Student: The target is a DUF2188 domain-containing protein from Actinomycetes.

Target sequence: MSQPPVETYYENGKWKDKVEGKERAFKTFETKAEAQAAGRERAKELETEHIIKNMDGKISEKKSYGNDPRPPKGSRG

Starting minibinder sequence: MKLDIDLSKFSPKGLSDKDMMRLLDDMVAAMMKNGLSEKEAGKVLISKEFAKEMRKLEKDPTHAGIKNFVRNIQKLLNQ

In silico complex, binder last:
Amino acid sequence: MSQPPVETYYENGKWKDKVEGKERAFKTFETKAEAQAAGRERAKELETEHIIKNMDGKISEKKSYGNDPRPPKGSRG
Amino acid sequence: MKLDIDLSKFSPKGLSDKDMMRLLDDMVAAMMKNGLSEKEAGKVLISKEFAKEMRKLEKDPTHAGIKNFVRNIQKLLNQ
């Protein structure tokens, strides 16, 4: 099963990052820029999509970090 | 460390979310070109010092603002 996306979003006056499907954000920041950088790094770790939402909740941008087909063939052992 | 960032990729009118994503990608690539691992570059991106510079960039998201951002991160990395 593929990893759920990481979302960067605005809630209760703060910018937050969460893994989609989780109830709680794993990071909370004062600025969008901070949350975007942290969300990007988590999405890279999970090899999944990073979704950035506007304050109104609409998707502003997204980028995949996990659709690279390389790993099984590069790991021989 | 010298971070070479191509500003022609970015709107001179401000940083959209797409531009910010591209800038972060380019910063990581530049750090890796200078010998940092991807993990090390990622730690820089989530550091408080990097966040401080990101907040300044949000207030002046012009090409000049990007140049200052890159220069200040470069100074941080040369400590």

Tutor: Every structure and outcome here is a computed prediction, not an experimental measurement.

Student: What happens with binder swaps p.Asp17Phe, p.Val28Trp, p.Gly42Tyr and p.Ala51Tyr?

Tutor: This candidate is predicted to bind far worse than the start, which remains the incumbent, our best so far. In helix 1, binder Asp17 forms a salt bridge with target Lys32 and a hydrogen bond with target Ser60; a phenylalanine side chain can make neither. No reliable pose emerges, so blame cannot be divided among the swaps.

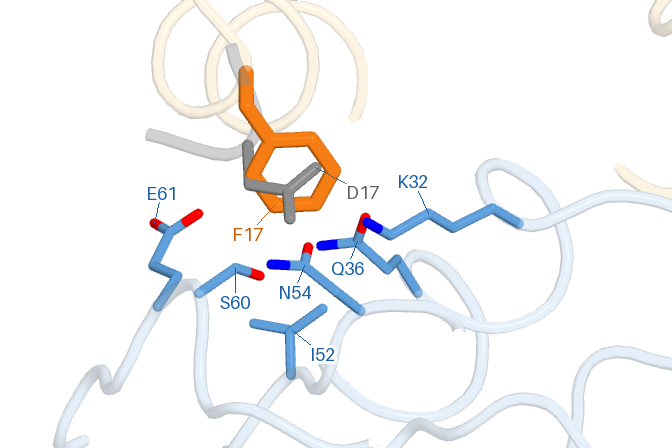
Binder swap p.Asp17Phe, with the old side chain gray, the new one orange, and target residues including Lys32 and Ser60 blue. In every panel, a dashed line is a polar contact in that particular model; some don't hold up in repeat predictions, and the text doesn't count them.

Student: What about p.Lys18Val and p.Met21Leu in helix 1?

Tutor: Predicted affinity is lower. Binder position 18 still touches target Glu61, but Leu21 keeps only target Ile52 and Glu61, losing methionine's contacts with Lys62 and Lys63. A shorter, branched side chain may cover this strand surface less well, though neither swap is isolated.

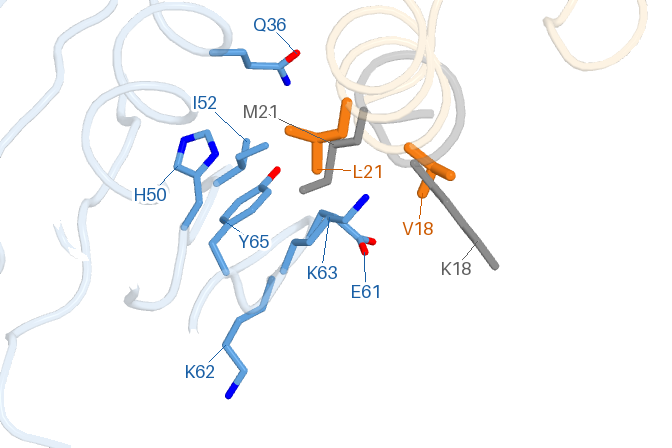
Swaps p.Met21Leu and p.Lys18Val near target Ile52, Glu61, Lys62 and Lys63.

Student: And p.Glu38Leu alone, in helix 2?

Tutor: The modelled interaction gets weaker. Leucine still rests against target Lys44 but loses glutamate's salt bridge to it, suggesting that the opposite charge matters beyond simple contact.

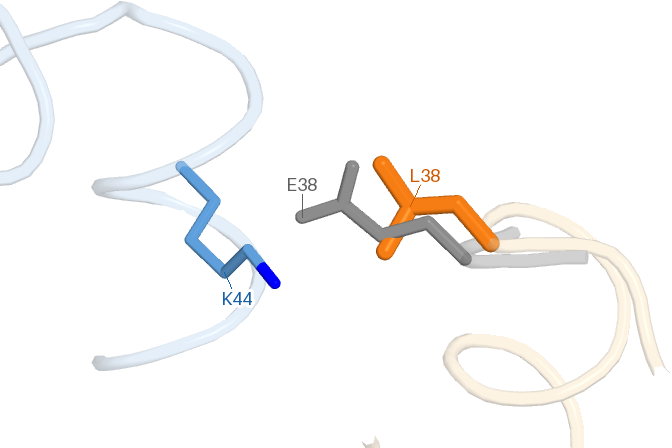
Swap p.Glu38Leu beside target Lys44.

Student: How do p.Asp17Gln, p.Lys18Leu, p.Ile46Tyr and p.Glu58Leu fare?

Tutor: They are predicted to destabilize the complex greatly. They remove the charge paired with target Lys32 and the group that hydrogen-bonds to target Ala33's backbone. Those losses may contribute, but the binder's placement is too uncertain to describe new contacts.

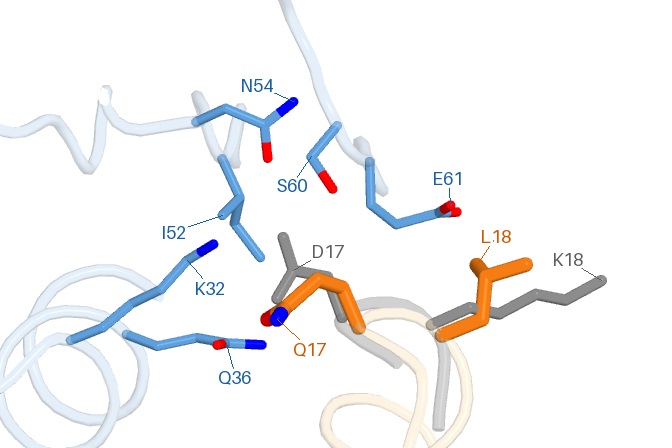
Swaps p.Asp17Gln and p.Lys18Leu, overlaid on the incumbent's pose, near target Lys32, Ser60 and Glu61.

Student: What does p.Ala51Met do in helix 3?

Tutor: It is predicted to boost binding, and this candidate becomes the incumbent. Alanine touches only target Glu34, whereas methionine also reaches target Phe29 and Ala38. Its long, flexible side chain probably fills nonpolar space between the target's strand and helix.

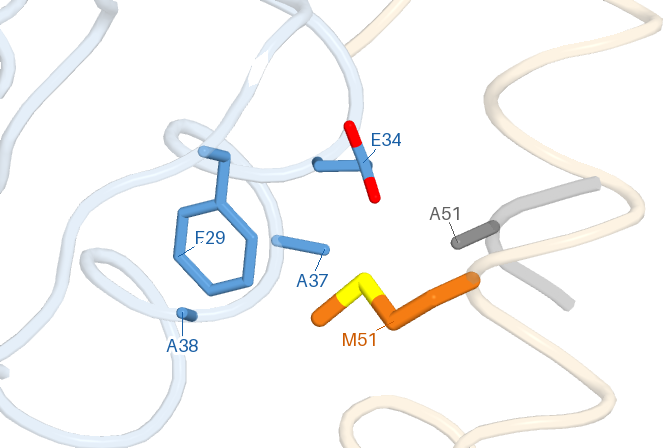
Swap p.Ala51Met among target Phe29, Glu34, Ala37 and Ala38.

Student: What about p.Met20Ile, p.Leu24Arg, p.Asp25Gln and p.Met51Arg?

Tutor: Predicted affinity is much lower, with no dependable pose. In the incumbent, binder Leu24 lies against target Ala37 and Arg40, while binder Asp25 pairs with target Arg40 and Lys63. Adding a positive charge there while removing a negative one could cause repulsion, and binder Arg51 may suit methionine's nonpolar site poorly.

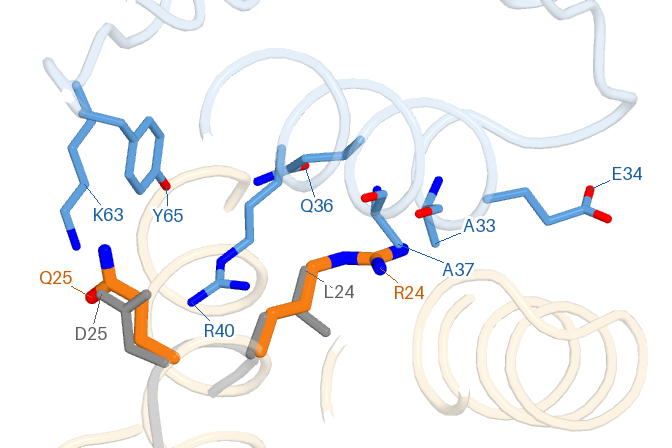
Swaps p.Leu24Arg and p.Asp25Gln, overlaid on the incumbent's pose, near target Ala37, Arg40 and Lys63.

Student: And p.Lys18Arg, p.Leu24Phe, p.Leu45Tyr and p.Arg55Ser?

Tutor: The modelled interaction gets far weaker. Binder Arg18 gains a salt bridge to target Glu61, and binder Tyr45 adds target Ala37 and Arg40. However, binder Phe24 trades target Arg40 for Gln36, and binder Ser55 loses target Thr31 and replaces a salt bridge to target Glu34 with a hydrogen bond. These losses may outweigh the gains.

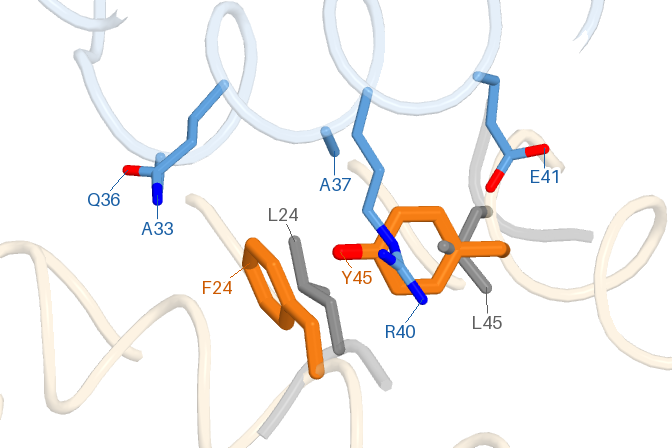
Swaps p.Leu24Phe and p.Leu45Tyr near target Gln36, Ala37, Arg40 and Glu41.

Student: What comes of p.Pro12Ala, p.Gly14Lys, p.Met31Leu and p.Leu76Lys?

Tutor: Predicted affinity is essentially unchanged, so the incumbent stays. These positions, in a loop and helices 1 and 4, make no lasting target contact before or after.

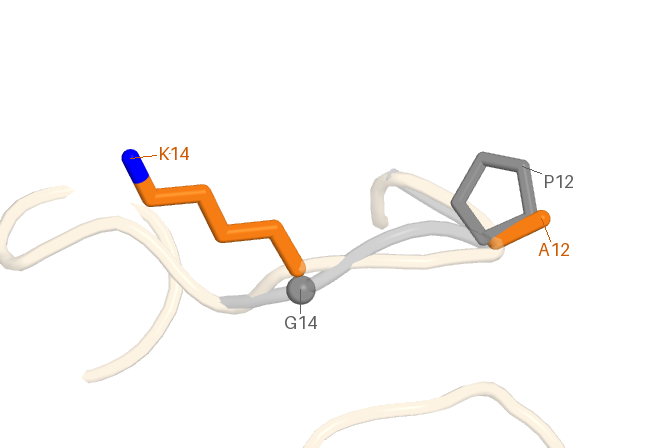
Swaps p.Pro12Ala and p.Gly14Lys, with no target residue close enough to draw.

Student: How about p.Asp4Lys with p.Glu58Asp?

Tutor: This candidate is predicted to bind better, and both swaps enter the incumbent. Loop position 4 has no steady target contact. In helix 3, the shorter Asp58 still touches target Thr31 and Ala33, keeping the hydrogen bond to Ala33's backbone but here lacking the one to Lys32's. Elsewhere, binder Asp17 gains target Ile52, and binder Met54 gains target Glu34. The fit may shift subtly, but the contacts don't clearly explain the gain.

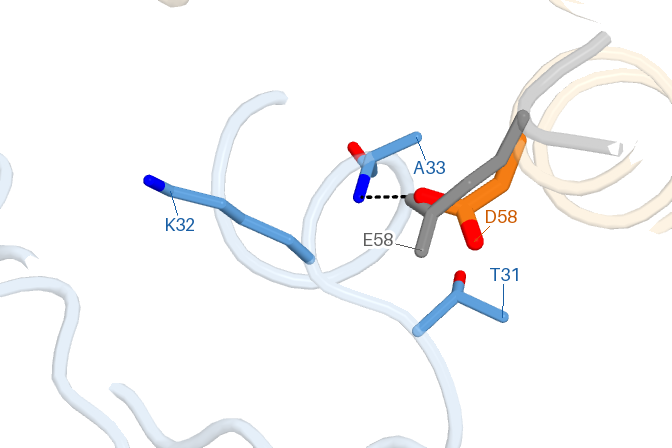
Swap p.Glu58Asp beside target Thr31, Lys32 and Ala33.

Student: And p.Lys13Gly?

Tutor: The modelled interaction stays about as strong, and the swap is not kept. Neither residue at this loop position consistently touches the target, although binder Asp17 loses some packing against target Ser60.

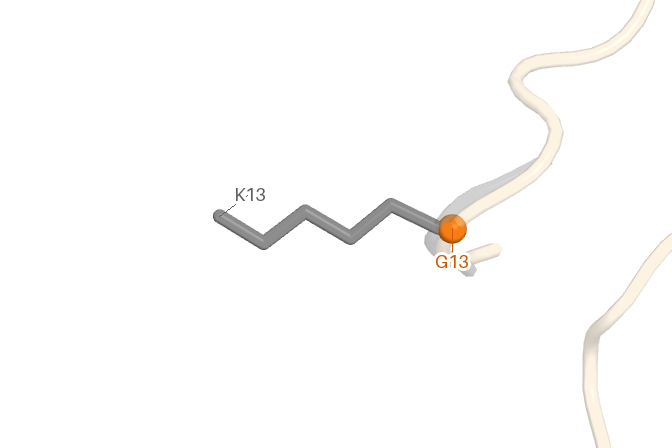
Swap p.Lys13Gly, with no target residue within drawing range.

Student: What does p.Asp58Leu do?

Tutor: It is predicted to diminish binding. Leucine keeps contact with target Thr31 and Ala33 but loses the hydrogen bond to Ala33's backbone, and packing shifts around binder Asp17 and Leu45. Backbone NH groups are often exposed where a helix begins, which may explain why an acidic side chain suits this spot.

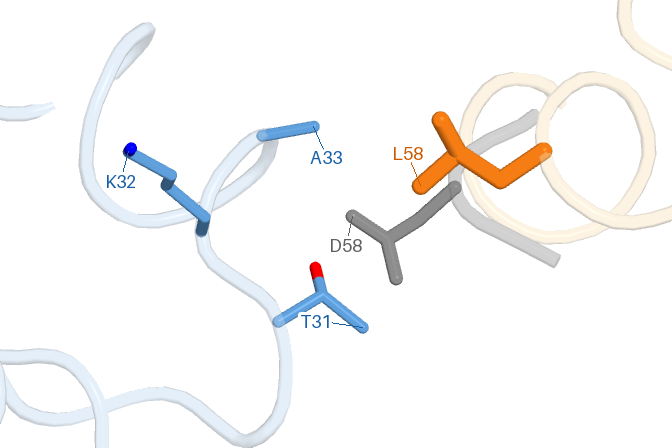
Swap p.Asp58Leu beside target Thr31, Lys32 and Ala33.

Student: What about p.Asp17His and p.Met20His?

Tutor: Predicted affinity is far lower, and the binder has no trustworthy placement. Histidine lacks aspartate's negative charge for target Lys32 and is more polar than the methionine lying against target Gln36. Either swap could contribute.

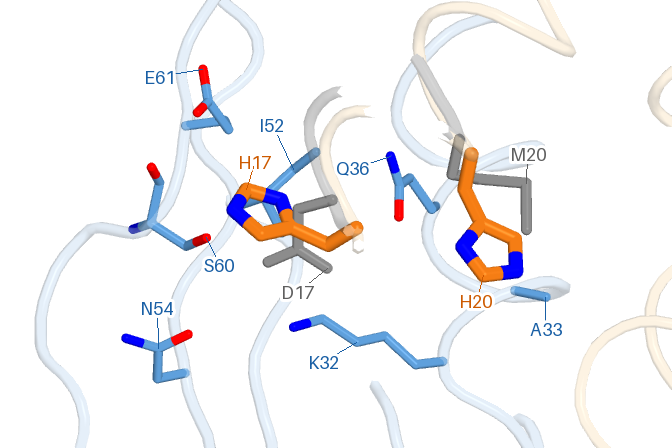
Swaps p.Asp17His and p.Met20His, overlaid on the incumbent's pose, near target Lys32, Gln36 and Ser60.

Student: How do p.Lys18Arg, p.Leu45Thr, p.Met51Lys and p.Asp58Leu fare?

Tutor: Together they are predicted to diminish binding sharply. Binder Arg18 again pairs with target Glu61, but binder Thr45 only grazes target Glu41, binder Lys51 loses target Ala38, and binder Leu58 loses its hydrogen bond. That last swap is unfavorable alone; thinner nonpolar packing may add to the cost.

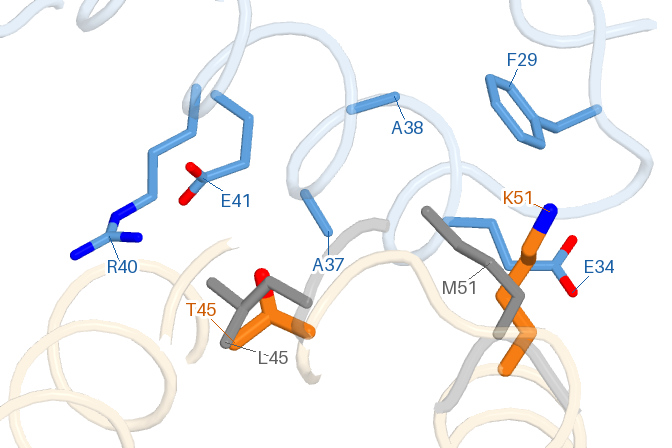
Swaps p.Met51Lys and p.Leu45Thr near target Phe29, Glu34, Ala38 and Glu41.

Student: And p.Lys13Gly, p.Gly14Glu, p.Lys18Arg and p.Met20Ile?

Tutor: They are predicted to stabilize the complex, and all four join the incumbent. Binder Arg18 adds a salt bridge to target Glu61, binder Ile20 keeps target Gln36, and the loop swaps make no stable contact. Binder Met51 and Met54 also gain target Ala37, while packing around binder Asp17 shifts. The bridge plausibly helps, but it is never isolated and also appears in two candidates predicted to bind far worse.

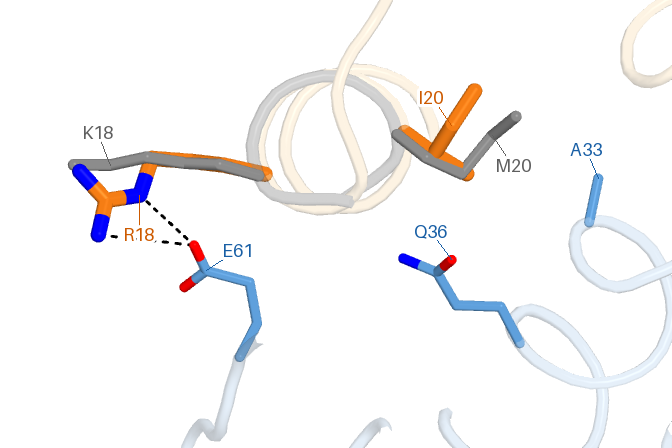
Swaps p.Met20Ile and p.Lys18Arg near target Ala33, Gln36 and Glu61.

Student: What happens with p.Asp17Trp, p.Ile20Tyr, p.Leu24Asp and p.Gly42Lys?

Tutor: This candidate is predicted to bind much worse. Tryptophan removes the charge facing target Lys32, and aspartate puts a charge where leucine covers target Ala37. Without a credible pose, these remain only possible causes.

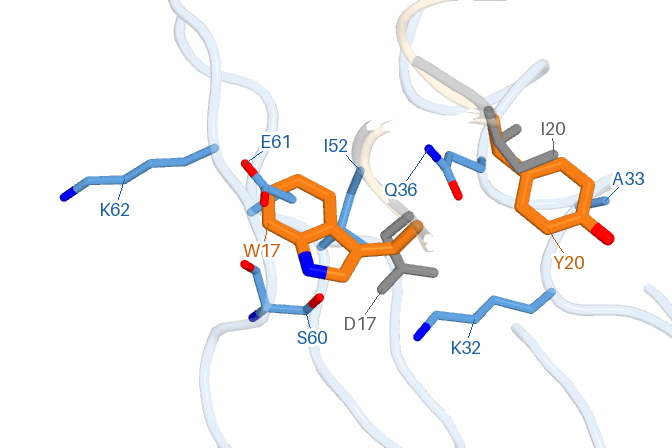
Swaps p.Asp17Trp and p.Ile20Tyr, overlaid on the incumbent's pose, near target Lys32, Gln36 and Ile52.

Student: What about p.Asp17Met, p.Leu45Ala, p.Asp58Ser and p.Lys59Gly?

Tutor: The modelled interaction gets much weaker. Binder Met17 touches target Lys32 and Ala33 without aspartate's salt bridge or hydrogen bonds. Binder Ala45 scarcely reaches target Glu41, and binder Ser58 keeps only target Thr31, losing the bonds to the target backbone. Binder position 59 has no regular contact, though glycine could loosen helix 3. Several losses probably combine.

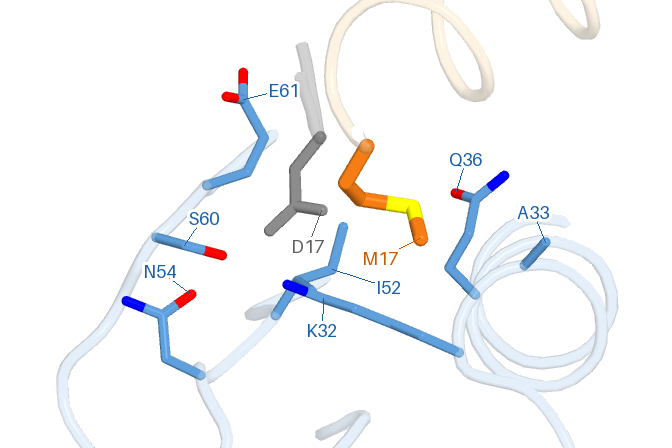
Swap p.Asp17Met near target Lys32, Ala33, Ile52 and Ser60.

Student: Which design is best overall?

Tutor: The incumbent carrying p.Asp4Lys, p.Lys13Gly, p.Gly14Glu, p.Lys18Arg, p.Met20Ile, p.Ala51Met and p.Glu58Asp. It is predicted to bind far better than the start, with a confidently modelled interface.

Final sequence: MKLKIDLSKFSPGELSDRDIMRLLDDMVAAMMKNGLSEKEAGKVLISKEFMKEMRKLDKDPTHAGIKNFVRNIQKLLNQ

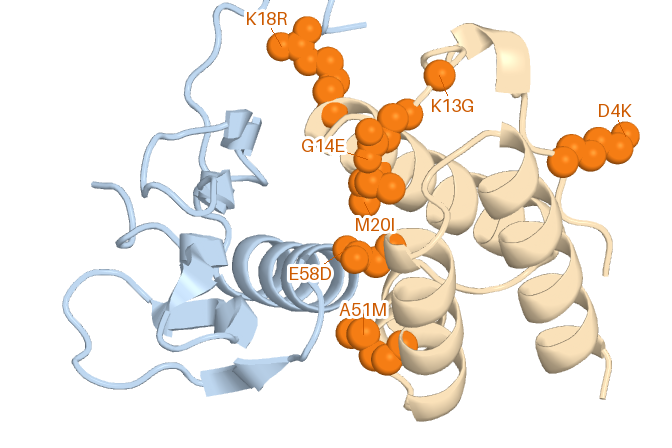
The whole final complex, with the target pale blue, the binder pale orange, and side chains that differ from the start as orange spheres.

Student: So what does this target want from a binder?

Tutor: The predictions favor nonpolar packing bordered by matched polar groups. Single swaps give the clearest support: a long nonpolar Met51 reaching target Phe29 and Ala38, an acidic Glu38 for target Lys44, and a hydrogen-bond acceptor such as Asp58 for the target backbone at Ala33.

Grouped swaps and contacts suggest the rest. Binder Asp17 and Asp25 meet the target's positive Lys32, Arg40 and Lys63, while binder Arg18 and Arg55 meet its negative Glu61 and Glu34. Binder Met21 covers the target's strands, and binder Ile20, Leu24, Leu45, Ile46 and Met54 line its helix.

The predictions argue against removing those acidic groups and, less certainly, against putting charges at binder positions 24 or 51, shrinking position 45, or crowding the interface with aromatic rings.